# Designing a minibinder for a bacterial response regulator

The target is a response regulator from bacteria.

Target sequence: MKILIVEDEKISQKKMEIILSKYGCCYAIANGAIALSMFQKAWNERSPFDIITLDITLHEMPGTEVLLKIREIEDELKIPSPLRAKIIMVTSHTDRDNINAAITAGANDYLVKPFSEATIVKCLKKLYIKHIQEAFPEQP

Starting binder sequence: QRPKLKEGLTKEDRKEIARRQKILKPMAKKILKLLDEAKTKKEPEKVFKKVNEYKRMRRELHYMKYEP

Predicted starting complex, target first:
Amino acid sequence: MKILIVEDEKISQKKMEIILSKYGCCYAIANGAIALSMFQKAWNERSPFDIITLDITLHEMPGTEVLLKIREIEDELKIPSPLRAKIIMVTSHTDRDNINAAITAGANDYLVKPFSEATIVKCLKKLYIKHIQEAFPEQP
Amino acid sequence: QRPKLKEGLTKEDRKEIARRQKILKPMAKKILKLLDEAKTKKEPEKVFKKVNEYKRMRRELHYMKYEP
């Protein structure tokens, strides 16, 4: 599993990397524009990211803009829904407007800081259940 | 945005595609059972490995069947 971590706060970035390294190969970056470049490059190499954790609040480019541009790249590449990256937005607050905007923009789930391994695992389980059900909608 | 089928798929290619599709369906059902059984447990790593294997196989099948 290939994981992209987009977080500009060093403590949170390292914590997420330590936790997620148990489940896959992690690539951590603070800058949203560089994250987009890494995302595109991964597809060009036929080794795309499976999971993306994306802080809503980033310097320079907001996380919601990064999310939209990732989905635009996937649209241009004609990637079907089951093969698209699973994007988890990470937020310091339970601001419903920001959360709703992220879901409308195509985020798969969200995490509220401070996060733990338990909250991340719960999120991953939920995403994977939905992913498998999407691939085979006729089956529980 | 439907993906375009590859041209020049042989009978053997179509057989291999069908064989892989036949493997993926029961694999997905097994993974759903394992995810359900793990709802109350703290041992997700083995199940997540199986999901990632399923995703990889699904992606390979897509590249065999469709134009990039």

All structures and outcomes here are computed predictions, and none is confirmed by experiment.

## The terminal loops and helix 2

What does changing glutamine 1 to asparagine, at the binder's N-terminus, do to the starting design?

Result: Predicted binding is about the same. Gln1 rests against target Asp75 and hydrogen bonds to its backbone, while the shorter Asn1 makes no lasting contact, so that interaction seems to contribute little. The starting design remains the parent, the best design so far, on which each variant is built.

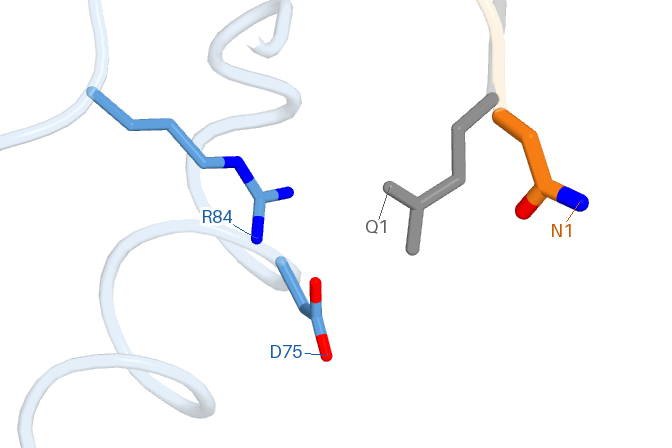
Glutamine 1 to asparagine, with the old side chain in gray, the new one in orange, and target Asp75 and Arg84 in blue. Each close-up shows one of several predicted models, with close polar atoms joined by dashes; some don't hold up in repeat predictions, and the text doesn't count them.

How does the binder fare with lysine 25 to leucine in helix 1, plus lysine 41 to glutamine and arginine 59 to histidine in helix 2?

Result: The variant is a comparable predicted binder, and the parent stays. Leu25 lies against target Phe136 as lysine does, and position 41 still only grazes target Lys125. His59 gives up the salt bridge to target Asp50, a loss that is either small or offset by the other changes.

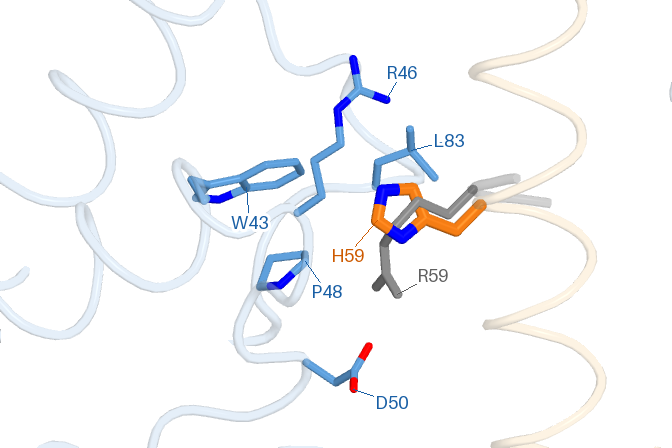
Arginine 59 to histidine, with target Trp43, Arg46, Pro48, Asp50 and Leu83.

What is the effect of glutamine 1 to methionine?

Result: Predicted binding hardly moves, and the substitution is not kept. Like asparagine, methionine lets go of target Asp75. Elsewhere, binder Thr40 gains a hydrogen bond to target Lys125 and binder Tyr63 settles against target Trp43, without net benefit.

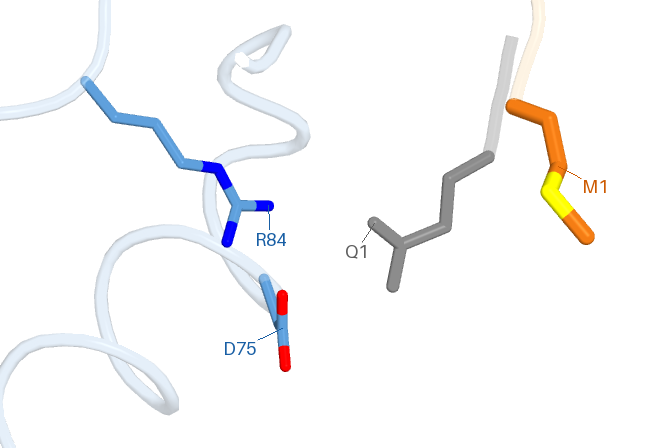
Glutamine 1 to methionine, with target Asp75 and Arg84.

What follows from phenylalanine 48 to glutamine, in helix 2?

Result: This is a poorer predicted binder, so the parent stays. Phe48 nestles among target Tyr23, Val121, Leu124, Lys125 and Tyr128, whereas the variant cannot be placed reliably on the target. A polar amide is probably a poor replacement for an aromatic ring in this largely hydrophobic patch.

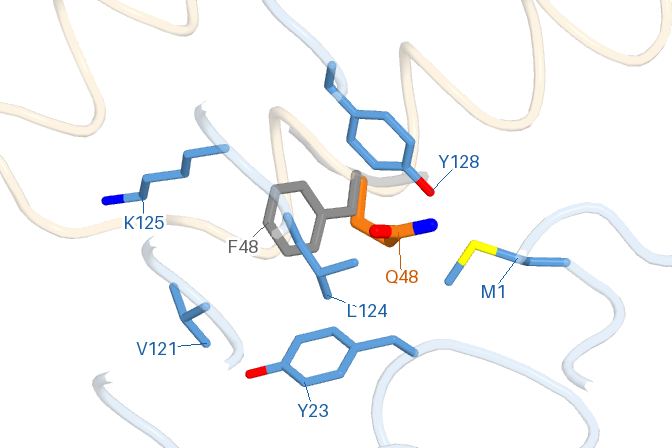
Phenylalanine 48 to glutamine, laid onto the parent's pose, with target Met1, Tyr23, Val121, Leu124, Lys125 and Tyr128.

What about tyrosine 63 to phenylalanine in helix 2, with proline 68 to isoleucine at the C-terminus?

Result: The pair gives a better predicted binder, which becomes the parent. Tyr63 only brushes target Trp43, but Phe63 sits against both Trp43 and Arg46. Ile68 lightly touches target Trp43, Leu77 and Ile79. Less polar side chains may suit this surface, though neither substitution is tested alone.

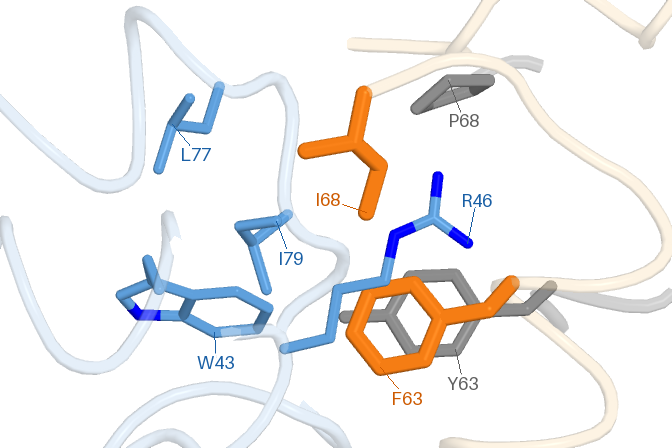
Tyrosine 63 to phenylalanine and proline 68 to isoleucine, with target Trp43, Arg46, Leu77 and Ile79.

How does this parent respond to phenylalanine 48 to proline?

Result: The variant is a far poorer predicted binder and is discarded. No reliable binding arrangement emerges. Proline removes the ring that contacts target Tyr23, Leu124, Lys125 and Tyr128, and, lacking a backbone amide hydrogen, may also distort helix 2.

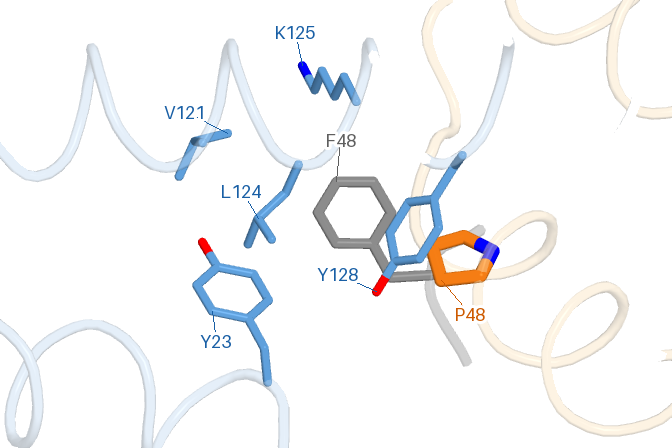
Phenylalanine 48 to proline, with target Tyr23, Val121, Leu124, Lys125 and Tyr128.

What happens with proline 3 to serine and isoleucine 68 to lysine, in the terminal loops?

Result: They make a poorer predicted binder, and the parent stands. Ser3 hydrogen bonds to the backbone of target Lys78, which proline only skims. Lys68 trades isoleucine's light hydrophobic contacts for a hydrogen bond to the backbone of target Asn44. Such bonds compete with water and may not repay lost packing or loop rigidity.

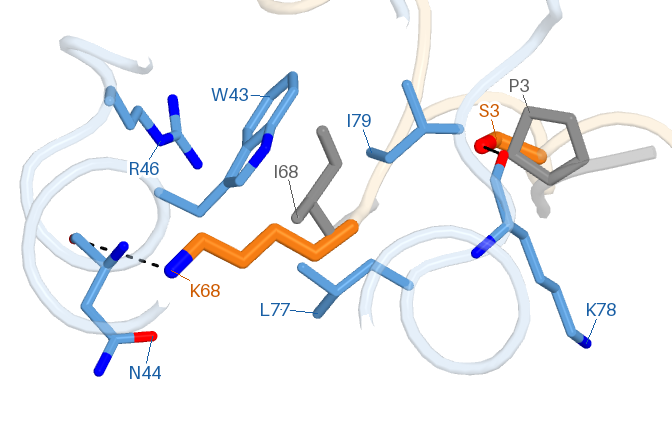
Isoleucine 68 to lysine and proline 3 to serine, with target Trp43, Asn44, Arg46, Leu77, Lys78 and Ile79.

## The surface around target Tyr128

What comes of combining proline 3 to phenylalanine, leucine 35 to lysine in helix 1, and proline 44 to aspartate in helix 2?

Result: A poorer predicted binder emerges and is set aside. It has no dependable placement on the target. In the parent, Leu35 covers target Tyr128 and Ile129, and Pro44 meets target Val121 and Lys125. Charges in these mostly nonpolar spots are a plausible cause, although Phe3 could contribute.

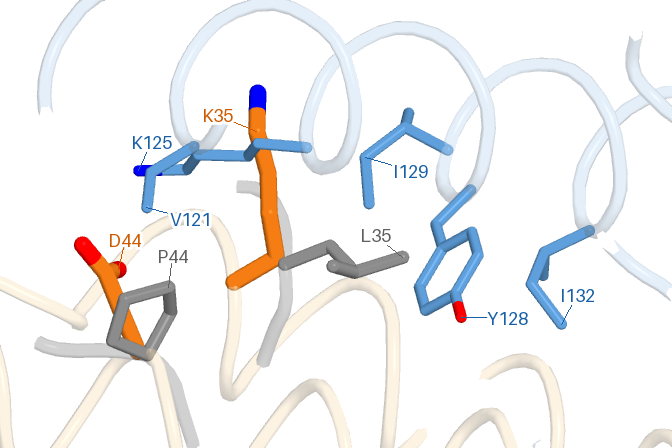
Leucine 35 to lysine and proline 44 to aspartate, with target Val121, Lys125, Tyr128, Ile129 and Ile132.

What does lysine 55 to methionine do in helix 2?

Result: It yields a better predicted binder and is carried forward. Met55 loses the salt bridge to target Asp50, keeps contact with His131 and adds Tyr128. Binder Asn52 loses its hydrogen bond to that tyrosine, while binder Leu32 and Leu35 gain contacts with target Ile129 and Lys125, respectively. Nonpolar packing against the rings appears to be worth more here than the charge pair.

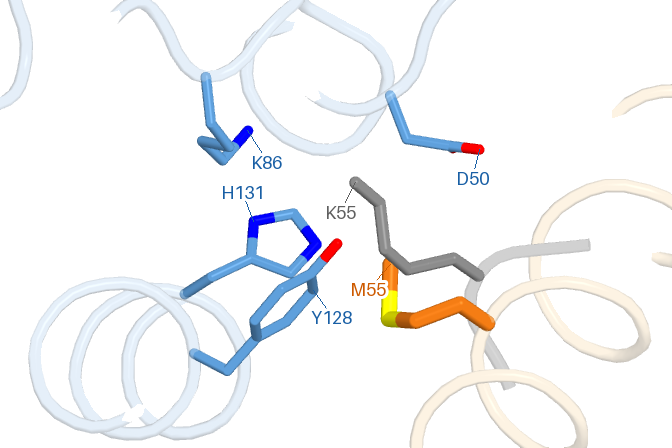
Lysine 55 to methionine, with target Asp50, Lys86, Tyr128 and His131.

How does leucine 32 to tyrosine, in helix 1, compare?

Result: The variant is a poorer predicted binder, leaving the parent in place. Tyr32 retains target Ile132 and Gln133 but exchanges Ile129 for Pro140. Binder Leu35 also loses its hold on target Lys125, suggesting that the larger ring shifts how helix 1 sits in this parent.

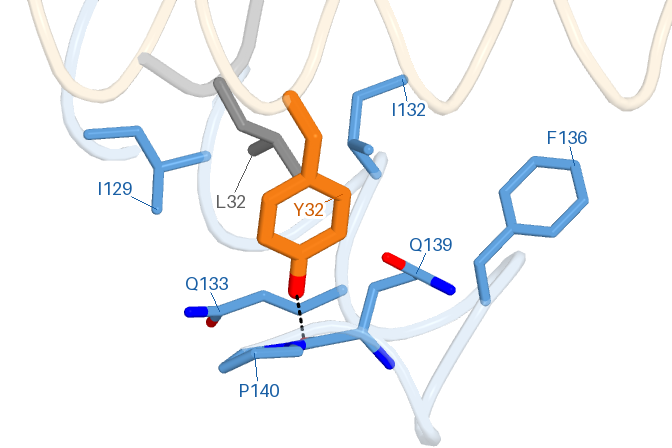
Leucine 32 to tyrosine, with target Ile129, Ile132, Gln133, Phe136, Gln139 and Pro140.

What is the joint effect of aspartate 36 to leucine, lysine 41 to alanine and proline 44 to leucine, around the turn between the helices?

Result: This better predicted binder becomes the parent. Leu36 lies on target Ile129, whereas aspartate only grazes Lys125. Ala41 meets target Glu117, where lysine has no stable partner, and Leu44 adds target Lys125 to proline's contacts with Tyr23 and Val121. Broader packing and helix-friendly residues may both help, but the credit cannot be divided.

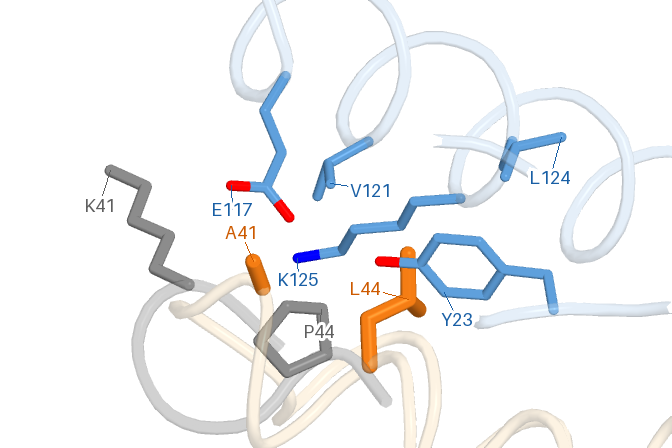
Proline 44 to leucine and lysine 41 to alanine, with target Tyr23, Glu117, Val121, Leu124 and Lys125.

What happens on changing phenylalanine 48 to valine?

Result: Valine makes a poorer predicted binder and is not kept. It still touches target Tyr23 and Tyr128, but no longer reaches target Met1 or Leu124. Hydrophobic character alone seems insufficient, and the site probably needs the ring's size and shape.

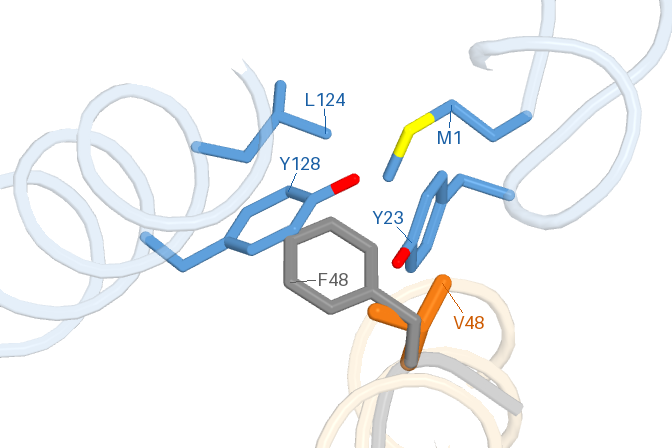
Phenylalanine 48 to valine, with target Met1, Tyr23, Leu124 and Tyr128.

## The contact faces of both helices

How does the binder fare with leucine 35 to glutamate, valine 51 to phenylalanine and phenylalanine 63 to tryptophan?

Result: It is a far poorer predicted binder, so the parent stays. Each new side chain adds target contacts: Glu35 forms a salt bridge with Lys125, Phe51 reaches His131 and Ile132, and Trp63 reaches Pro48. However, binder Leu32, Leu36 and Ala38 each lose a contact. A partly buried charge or crowding by larger rings may be unseating helix 1.

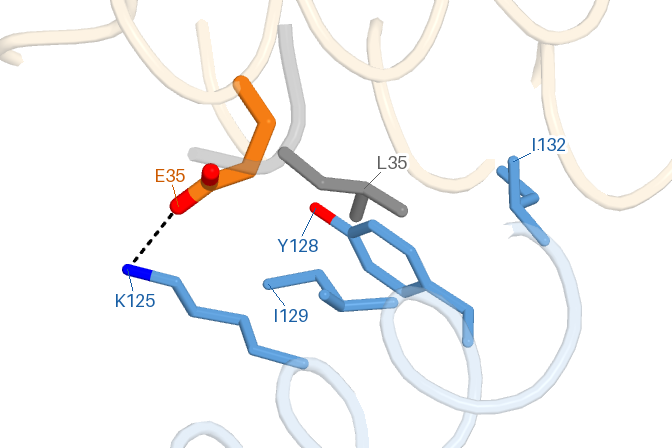
Leucine 35 to glutamate, with target Lys125, Tyr128, Ile129 and Ile132.

What about asparagine 52 to tryptophan, methionine 55 to asparagine and phenylalanine 63 to tyrosine, all in helix 2?

Result: Together they give a poorer predicted binder, which is dropped. Trp52 still touches target Met1 but loses the hydrogen bond to the backbone of target Tyr23. Asn55 hydrogen bonds to target His131 instead of lying against it and Tyr128, and Tyr63 loses target Trp43. Any of these losses could matter.

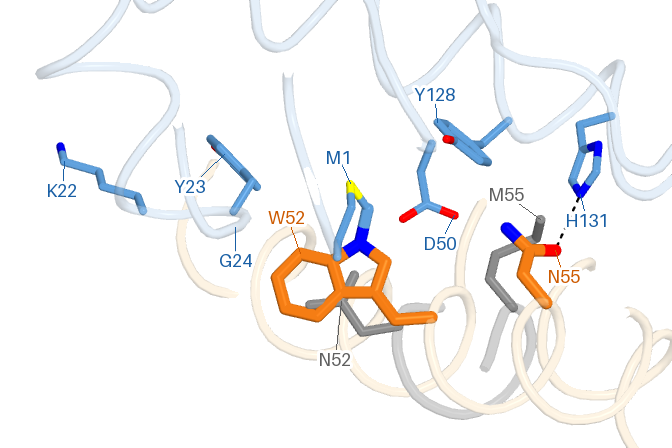
Asparagine 52 to tryptophan and methionine 55 to asparagine, with target Met1, Lys22, Tyr23, Gly24, Asp50, Tyr128 and His131.

What follows from proline 3 to alanine, with glutamate 45 to arginine and phenylalanine 63 to arginine in helix 2?

Result: The parent stays, as this is a poorer predicted binder. Ala3, like proline, only skims target Lys78. Arg45 gains a salt bridge to target Glu117 but sits near the positive Lys22, while Arg63 leaves target Trp43 and lies beside the positive Arg46. Repulsion and lost aromatic packing may outweigh the new bridge.

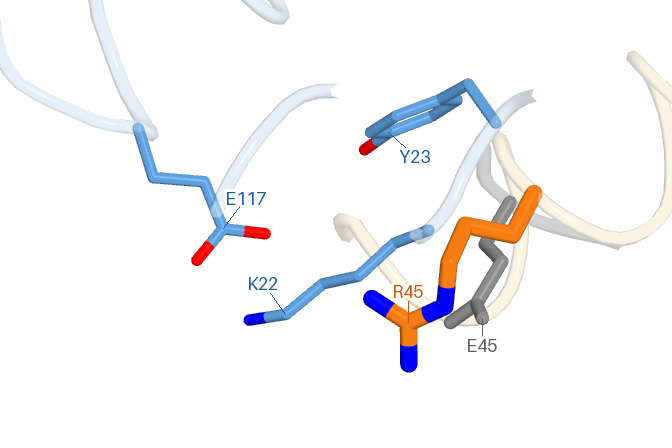
Glutamate 45 to arginine, with target Lys22, Tyr23 and Glu117.

What comes of leucine 32 to tyrosine, leucine 44 to methionine and arginine 58 to methionine?

Result: The variant is a better predicted binder and takes over as parent. Tyr32 gives up target Ile129 and hydrogen bonds to Gln133. In helix 2, Met44 exchanges target Tyr23 for Leu124, and Met58 keeps target Leu83 but loses Pro82. Since Tyr32 alone is unfavorable in an earlier parent, either the methionines outweigh its cost or the changed surroundings accommodate it.

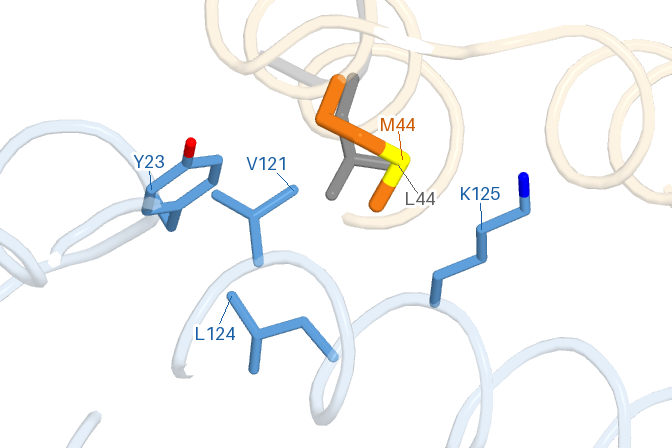
Leucine 44 to methionine, with target Tyr23, Val121, Leu124 and Lys125.

How does this parent respond to leucine 35 to isoleucine, tyrosine 54 to threonine and phenylalanine 63 to tryptophan?

Result: The outcome is a far poorer predicted binder, and none is kept. Thr54, in helix 2, loses tyrosine's packing and hydrogen bond with target His131. Ile35 and Trp63 keep their partners and add target Lys125 and Pro48, respectively, so contacts explain the large drop only partly. Isoleucine and threonine branch next to the backbone, which may weaken the helices.

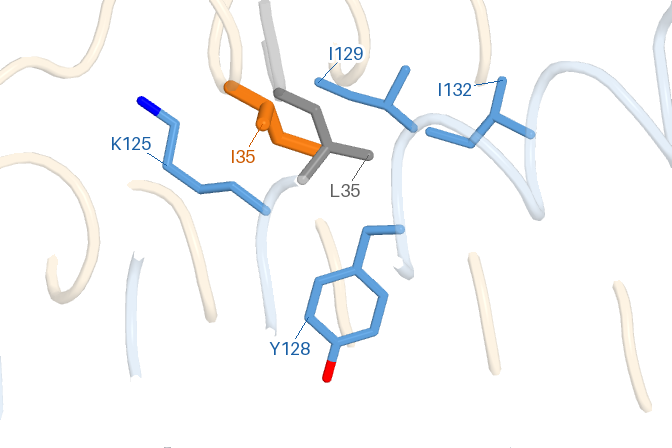
Leucine 35 to isoleucine, with target Lys125, Tyr128, Ile129 and Ile132.

What is the effect of leucine 24 to glutamate and leucine 35 to methionine in helix 1, with phenylalanine 63 to arginine?

Result: This variant is a poorer predicted binder and is set aside. Position 24 still only brushes target Phe136, and Met35 preserves leucine's contacts. Arg63 loses the packing against target Trp43 and Arg46, and binder Tyr54 parts from target His131. These losses offer a likely explanation, though no substitution is isolated.

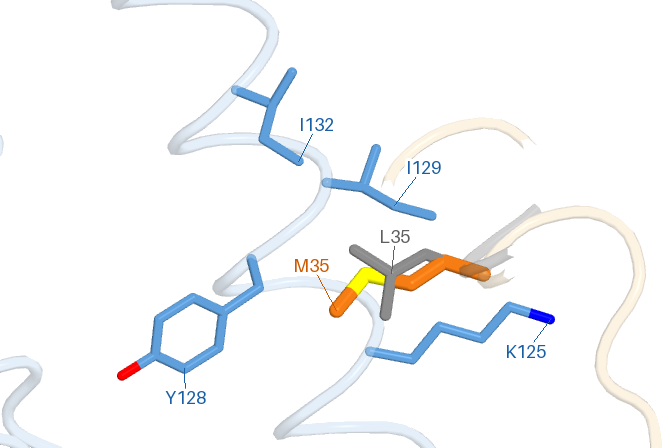
Leucine 35 to methionine, with target Lys125, Tyr128, Ile129 and Ile132.

What does glutamate 45 to methionine do?

Result: Predicted binding is essentially unchanged, and the parent stays. Met45 rests on target Lys22 and Tyr23 as glutamate does, while removing a negative charge near target Glu117. That repulsion seems minor, or is perhaps balanced by attraction to Lys22.

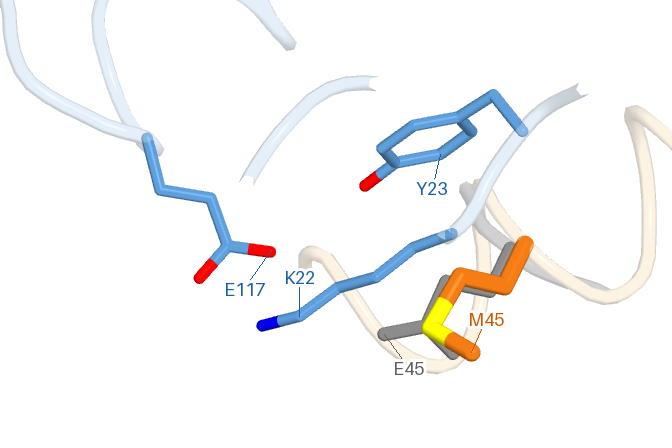
Glutamate 45 to methionine, with target Lys22, Tyr23 and Glu117.

## The whole interface

The best design is the last parent, which differs from the start by Tyr32, Leu36, Ala41, Met44, Met55, Met58, Phe63 and Ile68. It is a far better predicted binder than the starting design, and its interface is modelled with confidence.

Final binder sequence: QRPKLKEGLTKEDRKEIARRQKILKPMAKKIYKLLLEAKTAKEMEKVFKKVNEYMRMMRELHFMKYEI

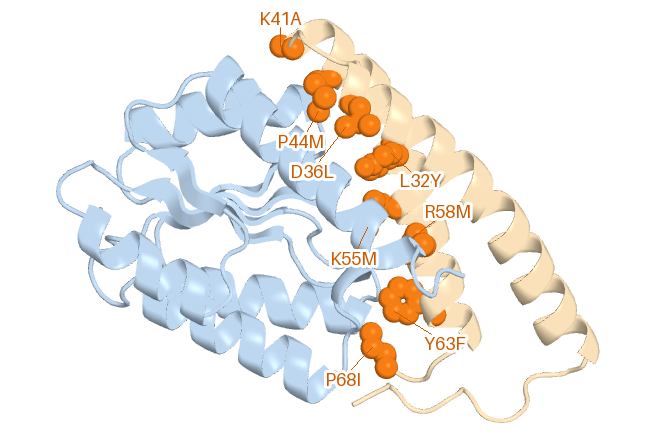
The final complex, with the target in pale blue, the binder in pale orange, and side chains that differ from the start as orange spheres.

The predictions favor a broad nonpolar face against target Tyr23 and the helical stretch from Val121 to Phe136. Binder position 48 is the clearest anchor and appears to need a large aromatic side chain, since glutamine, proline and valine each weaken predicted binding. At position 55, methionine against target Tyr128 and His131 is preferred to a salt-bridging lysine.

The remaining preferences rest on combined substitutions and are less certain. On the binder, they favor leucine at 35 and 36, alanine at 41, leucine or methionine at 44, and methionine at 58. They also favor keeping Asn52 and Tyr54, which hydrogen bond to the target's Tyr23 backbone and His131. A second patch around target Trp43 suits binder Phe63 and Ile68. Binder position 32 appears to depend on context, while position 1 is indifferent to the substitutions tried, and 45 accepts glutamate or methionine.

The predictions argue against shrinking Phe48, placing charges on the nonpolar face at 35 or 44, and replacing Phe63 with bulky tryptophan or with arginine beside target Arg46. An added salt bridge or hydrogen bond is no assurance of better predicted binding on this target, particularly when hydrophobic packing is lost along the way.